# A nanobody against a DUF2492 family protein

A loop proline is the landmark of this site on a DUF2492 family protein from Bacteroidota. The starting nanobody surrounds it, packing against the residue and hydrogen bonding to its backbone. The structures and binding outcomes described here are computational estimates, and none has been measured.

Target sequence: MQQITKGMNNIKHIHEVIFLIEKNNEQWTPEELIEAIGNTWGADVHFGACSGNAFPKENALNFLIDRQKVVLSEEAKVALHPSMQICGGHEGF

Starting nanobody: QWQLVESGGGLVQAGGSLRLSCTASGFTVSDFIMGWYRQTAGNEREWVAAIYRGGNTNYADSVKGRFTISRDNAKNTVYLQMNSLKPEDTAVYYCAAIRLPGRSSPGYRRYWGQGTPVTVSS

A model of the two together, with the target as the first chain:
């Protein structure tokens, strides 16, 4: 089956989520972030990174935490990791 | 011209307290993620605390419960209240304004102050 859904055509770079978090002043809980991602790019949005396969928005937060791009603040909000590094020289960044 | 000037460092006995100040000129602290970092000789600067533009805060595990970052927008100043100090907290402390990377510029940049030394004696 080669049906391309909106989600498979709706792929953004994962660092767009980092920019969304910062633009909103790091005020979202994890649940609010997932909702905001859906409101911004559609419920079927998928994300790609410098490597690896695209993944749905529900996996975005854990991906970013695992890569030390974001952290939960003392207020339980999703925030940028202060030691964050972004892939150097890659096109999507 | 952009400037960050740290003050309030010094010598203190273990268990004591210090309050560091970081006053900015040339830019507004509330427009940036502001952080405190520390450095011992021969090591890279270690992140300590951050205050985000929206006022949320975060801390390195080694200082949670002992250190508090705060911001006074009227004075364009960020503070680090350091309580229950330990000899391991001995370092030069730096304030930083954190700028996110652009799409054509990898990584992020930190704009540093000159540092204020803190020595915690046992």
């Amino acid at each position: 089956m080669q049906q391309i859904t909106k989600g498979m055509n709706n792929i953004k770079h994962i660092h767009e989520v980092i920019f969304l978090i910062e633009k909103n002043n790091e005020q979202w809980t994890p649940e609010e972030l997932i909702e905001a991602i859906g409101n911004t790019w559609g419920a079927d949005v998928h994300f790609g990174a410098c490597s690896g396969n695209a993944f749905p928005k529900e996996n975005a937060l854990n991906f970013l935490i695992d890569r030390q791009k974001v952290v939960l603040s003392e207020e339980a909000k999703v925030a940028l990791h202060p030691s964050m590094q972004i892939c150097g020289g890659h096109e999507g960044f | 011209q952009w400037q960050l000037v740290e003050s309030g460092g010094g010598l203190v006995q273990a268990g004591g307290s210090l309050r560091l100040s970081c006053t900015a000129s040339g830019f507004t602290v509330s427009d940036f993620i502001m952080g405190w970092y520390r450095q011992t000789a021969g090591n890279e600067r270690e992140w300590v605390a951050a205050i985000y533009r929206g006022g949320n805060t975060n801390y390195a595990d080694s200082v949670k419960g002992r250190f508090t970052i705060s911001r006074d927008n009227a004075k364009n100043t960020v503070y680090l209240q350091m309580n229950s100090l330990k000899p391991e907290d001995t370092a030069v402390y730096y304030c930083a304004a954190i700028r996110l990377p652009g799409r054509s510029s990898p990584g992020y940049r930190r704009y540093w102050g000159q540092g204020t030394p803190v020595t915690v004696s046992s």

Numbering runs sequentially along each chain, without an antibody scheme. The proline is target Pro82, met by the binder's Tyr37, Trp47, Ala50, Tyr108 and Arg110. The binder's second hypervariable loop, CDR2, lies along target Glu22, Asn25, Glu26, Glu74 and Glu75, while CDR3 reaches Glu16 and hydrophobic residues around the proline. Each step is compared with the parent sequence, the best design up to that point.

## Step 1. G54N

With G54N in CDR2, predicted affinity falls. Gly54 only grazes target Asn25 and Gln27, and the variant has no reliably modelled binding position. Such faint original contacts do not explain the loss, and the swap is dropped.

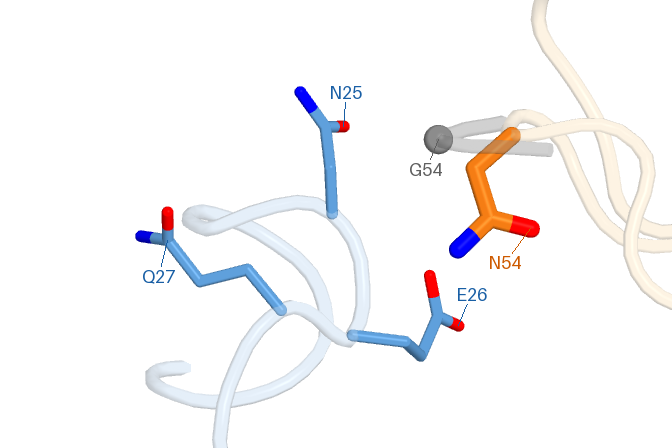
G54N, with the old side chain in gray, the new one in orange, and target Asn25, Glu26 and Gln27 in blue. These views use one predicted model apiece and draw its polar contacts as dashes; the text counts only contacts that most of the models share.

## Step 2. R103S

The CDR3 swap R103S gives a far poorer predicted binder. Arg103 forms a salt bridge with Glu16 on a target helix, whereas the serine variant cannot be placed with confidence. Serine has neither the reach nor the charge for that pairing, which probably anchors the loop. Arg103 stays.

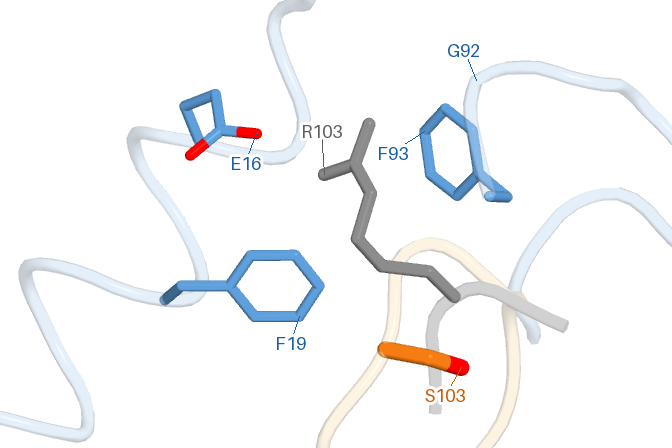
R103S laid onto the parent's pose, with target Glu16, Phe19, Gly92 and Phe93.

## Step 3. I98W

Predicted affinity rises with I98W in CDR3. Ile98 has no steady contact with the target, but tryptophan packs against target Leu80, Pro82, Met84 and Ile86. Its broad indole ring appears to cover a nonpolar patch that isoleucine cannot reach.

Elsewhere, binder Leu100 gains target Ile18 and Phe19, and binder Asn58 meets target Ser73. The binder gives up the packing of Pro101 on Ile86 and Tyr108 on Met84, along with Arg110's hydrogen bond to the Pro82 backbone. Trp98 joins the parent sequence.

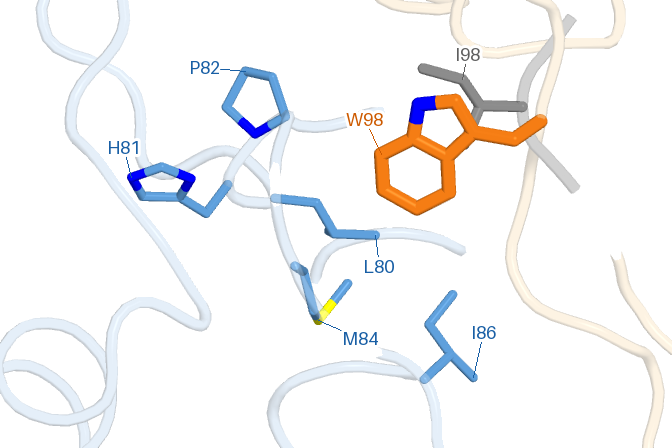
I98W beside target Leu80, His81, Pro82, Met84 and Ile86.

## Step 4. G54N/P106S

The G54N/P106S variant, altered in CDR2 and CDR3, is expected to be a stronger binder. In this parent, the Gly54 backbone hydrogen bonds to target Gln27; Asn54 instead bonds to the backbone of target Asn25. Neither proline nor serine at 106 touches the target steadily. Binder Arg110 regains its bond to the Pro82 backbone, while binder Asn56 lets go of target Glu26 and Lys77, and Thr57 loses its side-chain bond to target Glu75.

Both swaps are carried forward, though neither can be credited alone. Since G54N lowers predicted affinity in step 1, its effect may depend on Trp98 or Ser106, or the gain may come from P106S.

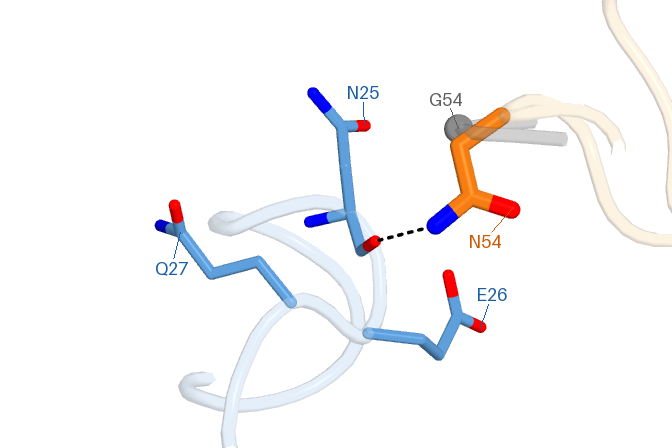
G54N beside target Asn25, Glu26 and Gln27.

## Step 5. R53Y/R103Y

Predicted affinity falls steeply with R53Y/R103Y. In CDR2, Arg53 forms a salt bridge with target Glu22 and hydrogen bonds to its backbone and to Asn25. In CDR3, Arg103 pairs with target Glu16. No dependable complex emerges for the variant, plausibly because neutral tyrosines cannot complement these acids. The cost cannot be divided between the swaps, and both arginines remain.

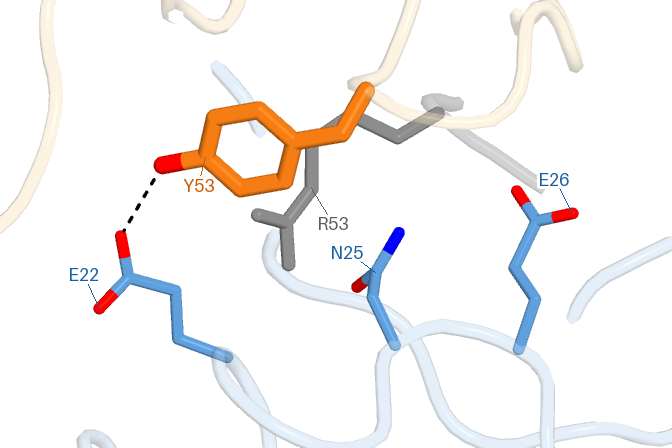
R53Y with target Glu22, Asn25 and Glu26.

## Step 6. N56R/T57D

N56R/T57D, in CDR2, is expected to be a much weaker binder. Asn56 rests against target Glu75, and the Thr57 backbone hydrogen bonds to that residue and to the backbone of target Glu74. The variant's position is uncertain. Aspartate could be repelled by this acidic loop, but either swap might be responsible, and neither is kept.

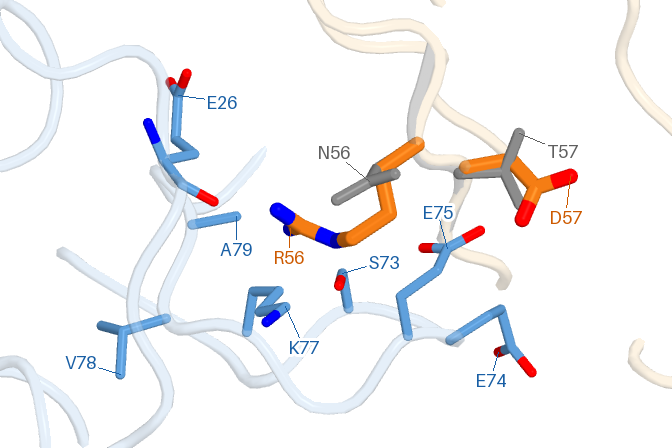
N56R/T57D laid onto the parent's pose, near target Glu26, Ser73, Glu74, Glu75 and Lys77.

## Step 7. N56R

On its own, N56R also sharply lowers predicted affinity. The compact Asn56 fits against target Glu75, while arginine leaves the model without a trustworthy pose. Nearby negative charge does not guarantee a place for arginine, which may simply be too large here. This swap could account for step 6 without T57D, and it is discarded.

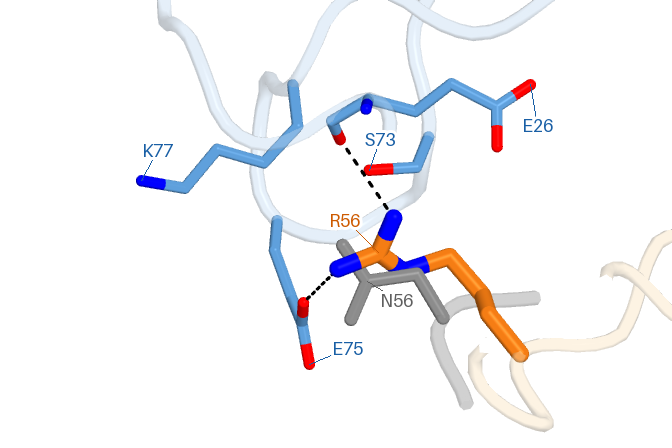
N56R among target Glu26, Ser73, Glu75 and Lys77.

## Step 8. Y52I

A far poorer predicted binder results from Y52I in CDR2. Tyr52 lies against target Glu26 and Ala79 and hydrogen bonds to the Leu80 backbone. Isoleucine lacks both the flat ring and the hydroxyl, which may be why the variant finds no convincing placement. The parent sequence is unchanged.

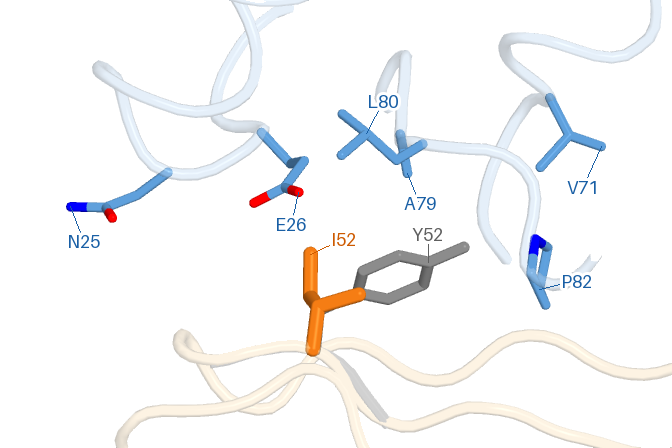
Y52I superimposed on the parent's pose, with target Asn25, Glu26, Val71, Ala79, Leu80 and Pro82.

## Step 9. Y108E/R110G

Predicted affinity falls with the CDR3 pair Y108E/R110G. Tyr108 packs against target Ile86 and bonds to its backbone, while Arg110 bonds to the backbone of target Pro82 and Met84. Afterward, Glu108 has no lasting contact and Gly110 merely brushes target Gln85.

The nanobody shifts, bringing its Tyr37 onto target Gln85 and Ile86 and its Trp98 onto Gln85. This new packing apparently fails to repay the lost contacts, and the pair is set aside.

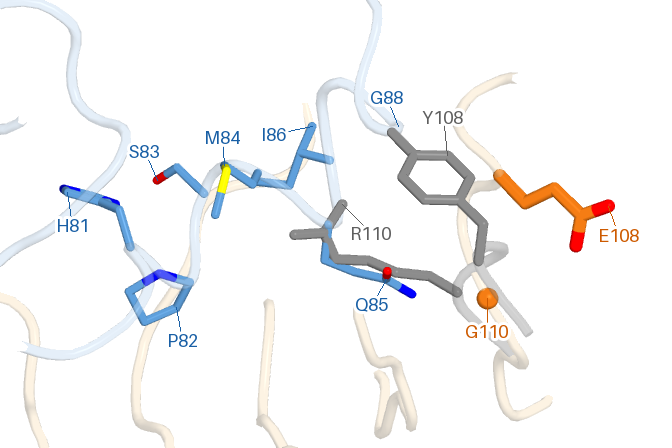
Y108E/R110G beside target His81 through Ile86 and Gly88.

## Step 10. R110Q

R110Q is expected to give a much weaker binder. Arginine's hydrogen bonds to the backbone of target Pro82 and Met84 disappear, glutamine finds no steady partner, and binder Tyr108 stops packing on target Ile86. Glutamine can donate hydrogen bonds but is probably too short to deliver them here. Arg110 is retained.

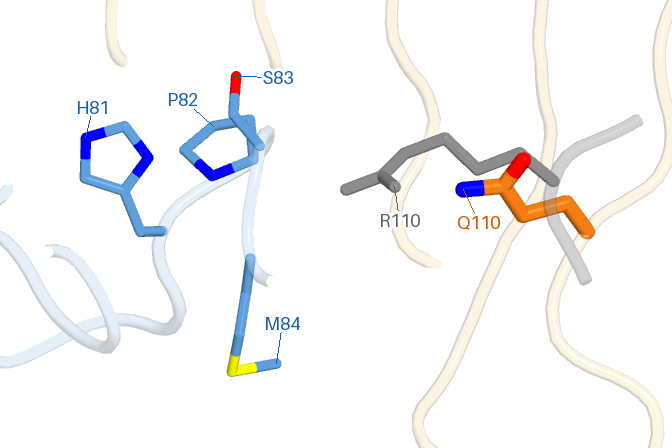
R110Q with target His81, Pro82, Ser83 and Met84.

## Step 11. Y52M/R53K

Y52M/R53K brings a large fall in predicted affinity. These CDR2 neighbors ordinarily link target Glu22, Asn25 and Glu26 with Ala79 and Leu80, and the variant has no well-defined binding position. Methionine lacks tyrosine's hydroxyl, and lysine keeps arginine's charge without its planar array of hydrogen-bond donors. Either difference could matter, and both swaps are dropped.

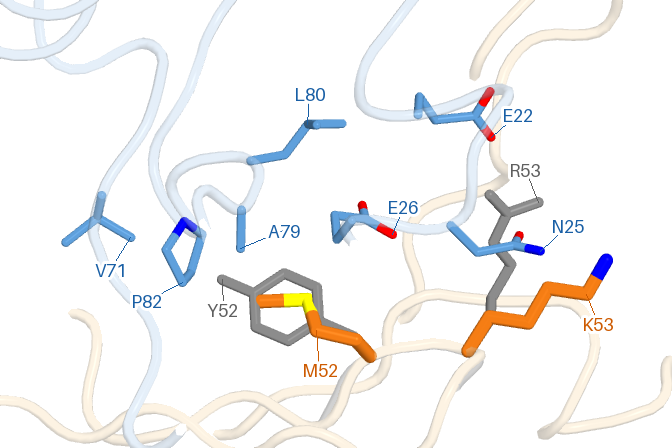
Y52M/R53K laid onto the parent's pose, near target Glu22, Asn25, Glu26, Ala79 and Leu80.

## Step 12. R110D

The R110D variant is a poorer predicted binder. Aspartate makes no persistent contact and cannot stand in for arginine as a donor to the backbone of target Pro82 and Met84. The contacts do not explain why reversing the charge costs less than neutral glutamine does. The parent sequence stands.

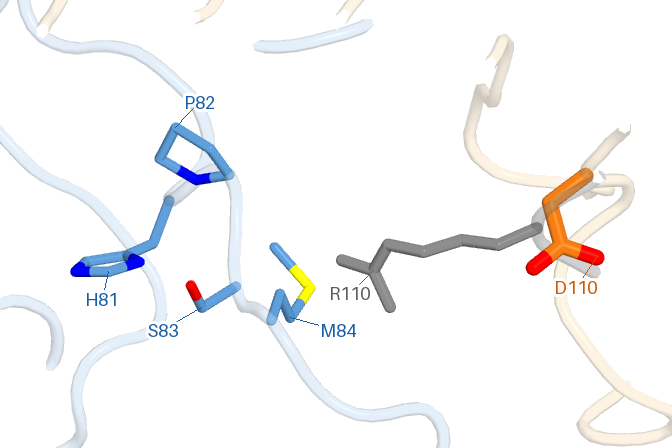
R110D beside target His81, Pro82, Ser83 and Met84.

## Step 13. L100I/G102D

Predicted affinity is essentially unchanged by L100I/G102D in CDR3. Leu100 touches target Ile18, Phe19, Glu22 and Leu80; isoleucine keeps Phe19 and Leu80 and exchanges the others for Met84. Binder position 102 has no steady contact before or after, and Trp98 picks up target His81. One nonpolar arrangement seems to substitute for another, but without a gain the pair is not adopted.

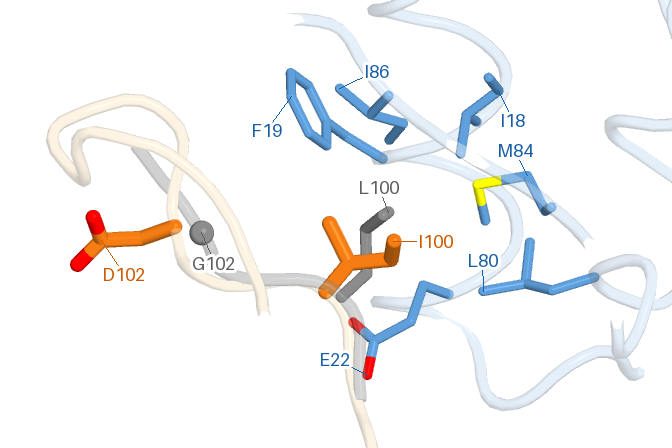
L100I/G102D with target Ile18, Phe19, Glu22, Leu80, Met84 and Ile86.

## Step 14. Y52W

With Y52W, the nanobody is expected to be a far weaker binder. Tyrosine's fit against target Glu26 and Ala79, with its bond to the Leu80 backbone, gives way to an unresolved pose. An aromatic ring alone seems insufficient, as indole is bulkier and holds its hydrogen-bond donor elsewhere. Tyr52 stays.

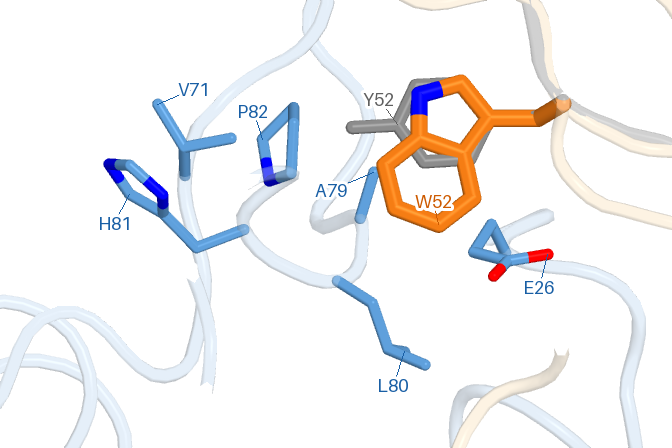
Y52W overlaid on the parent's pose, with target Glu26, Val71 and Ala79 through Pro82.

## Step 15. W98I/R103S

Predicted affinity falls heavily with W98I/R103S. The swaps remove the ring covering target Leu80, Pro82 and Met84 and the charge paired with target Glu16, leaving no reliable complex. Steps 2 and 3 suggest that both losses contribute. Neither swap is kept.

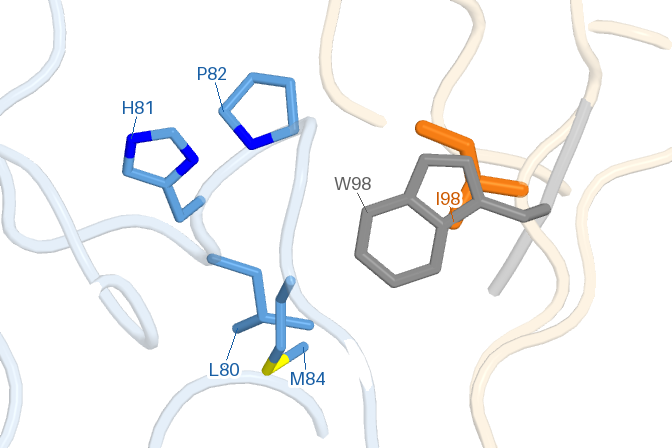
W98I laid onto the parent's pose, beside target Leu80, His81, Pro82 and Met84.

## Step 16. Y59I

Y59I, at the end of CDR2, makes a better predicted binder. Like tyrosine, isoleucine packs against target Glu74, but the binder backbone at this position now also hydrogen bonds to that glutamate. The smaller side chain may allow a closer approach. Ile59 enters the parent sequence.

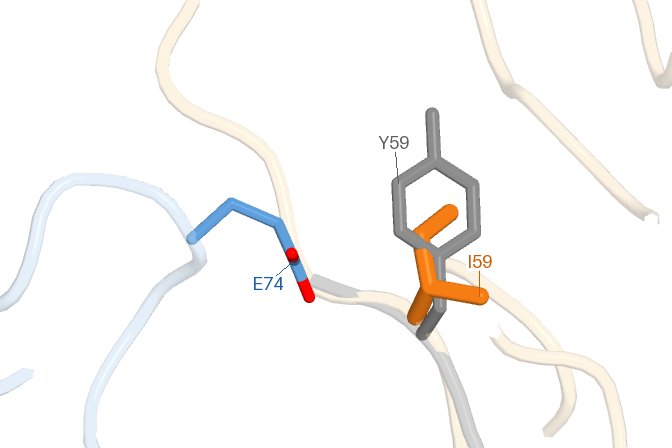
Y59I next to target Glu74.

## Step 17. T57H/R110S

T57H/R110S is expected to be a much weaker binder. Thr57 holds target Glu74 and Glu75 through its backbone, while Arg110 bonds to the backbone of target Pro82 and Met84 and leans on Ser83. The variant cannot be positioned reliably. A short serine at 110 fits the earlier losses there, although histidine may also disturb CDR2. Both swaps are rejected.

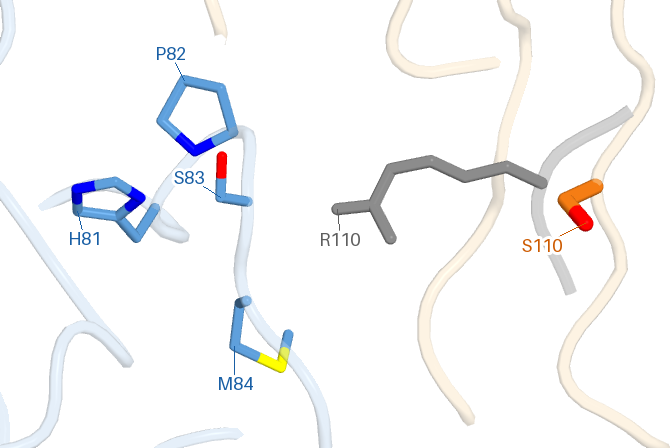
R110S superimposed on the parent's pose, with target His81, Pro82, Ser83 and Met84.

## Step 18. Y52F/L100I

Predicted affinity falls sharply with Y52F/L100I. In the parent sequence, Tyr52 packs on target Glu26 and Ala79 and bonds to the Leu80 backbone, while Leu100 touches target Ile18, Phe19, Glu22, Leu80 and Met84. The variant yields no credible pose. Because L100I is tolerated alongside G102D in step 13, the missing tyrosine hydroxyl is the likelier cause, though Y52F is never tested alone. Neither swap is retained.

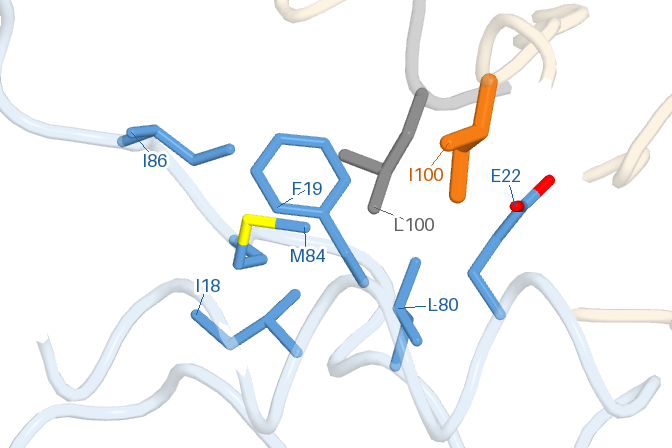
L100I laid onto the parent's pose, with target Ile18, Phe19, Glu22, Leu80, Met84 and Ile86.

## What the target asks of a binder

The best design, reached in step 16, carries G54N/Y59I/I98W/P106S. It is a far better predicted binder than the starting nanobody, and its interface is modelled with moderate confidence.

Final sequence: QWQLVESGGGLVQAGGSLRLSCTASGFTVSDFIMGWYRQTAGNEREWVAAIYRNGNTNIADSVKGRFTISRDNAKNTVYLQMNSLKPEDTAVYYCAAWRLPGRSSSGYRRYWGQGTPVTVSS

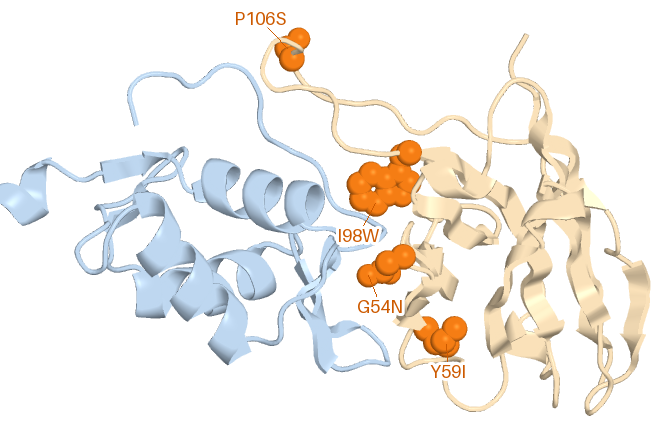
The whole final complex, with the target in pale blue, the binder in pale orange, and side chains that differ from the start as orange spheres.

The predictions favor nonpolar cover for target Leu80, Pro82 and Met84. A large aromatic at binder position 98 supplies it, supported by Ile33, Trp47 and Ala50, while an aliphatic side chain at 100 extends it to target Phe19.

Around that patch, they favor precisely placed polar groups on the binder. Arg53 and Arg103 pair with target Glu22 and Glu16, the Tyr52 hydroxyl meets the target's Leu80 backbone, and Arg110 reaches the backbone of its Pro82 and Met84. Along the target's Glu74 and Glu75 loop, the preferred binder has compact Asn56, with Thr57 and Ile59 offering backbone hydrogen bonds and Lys64 a salt bridge. Binder Asn54 and Ser106 are supported only as a pair, in the presence of Trp98.

The predictions argue against replacing Tyr52, even with another aromatic, against shortening Arg103 or Arg110, and against arginine at 56. Arg53 also seems best kept, although it changes only alongside other swaps. On this acidic surface, positive charge appears useful only where the side chain fits and reaches a partner.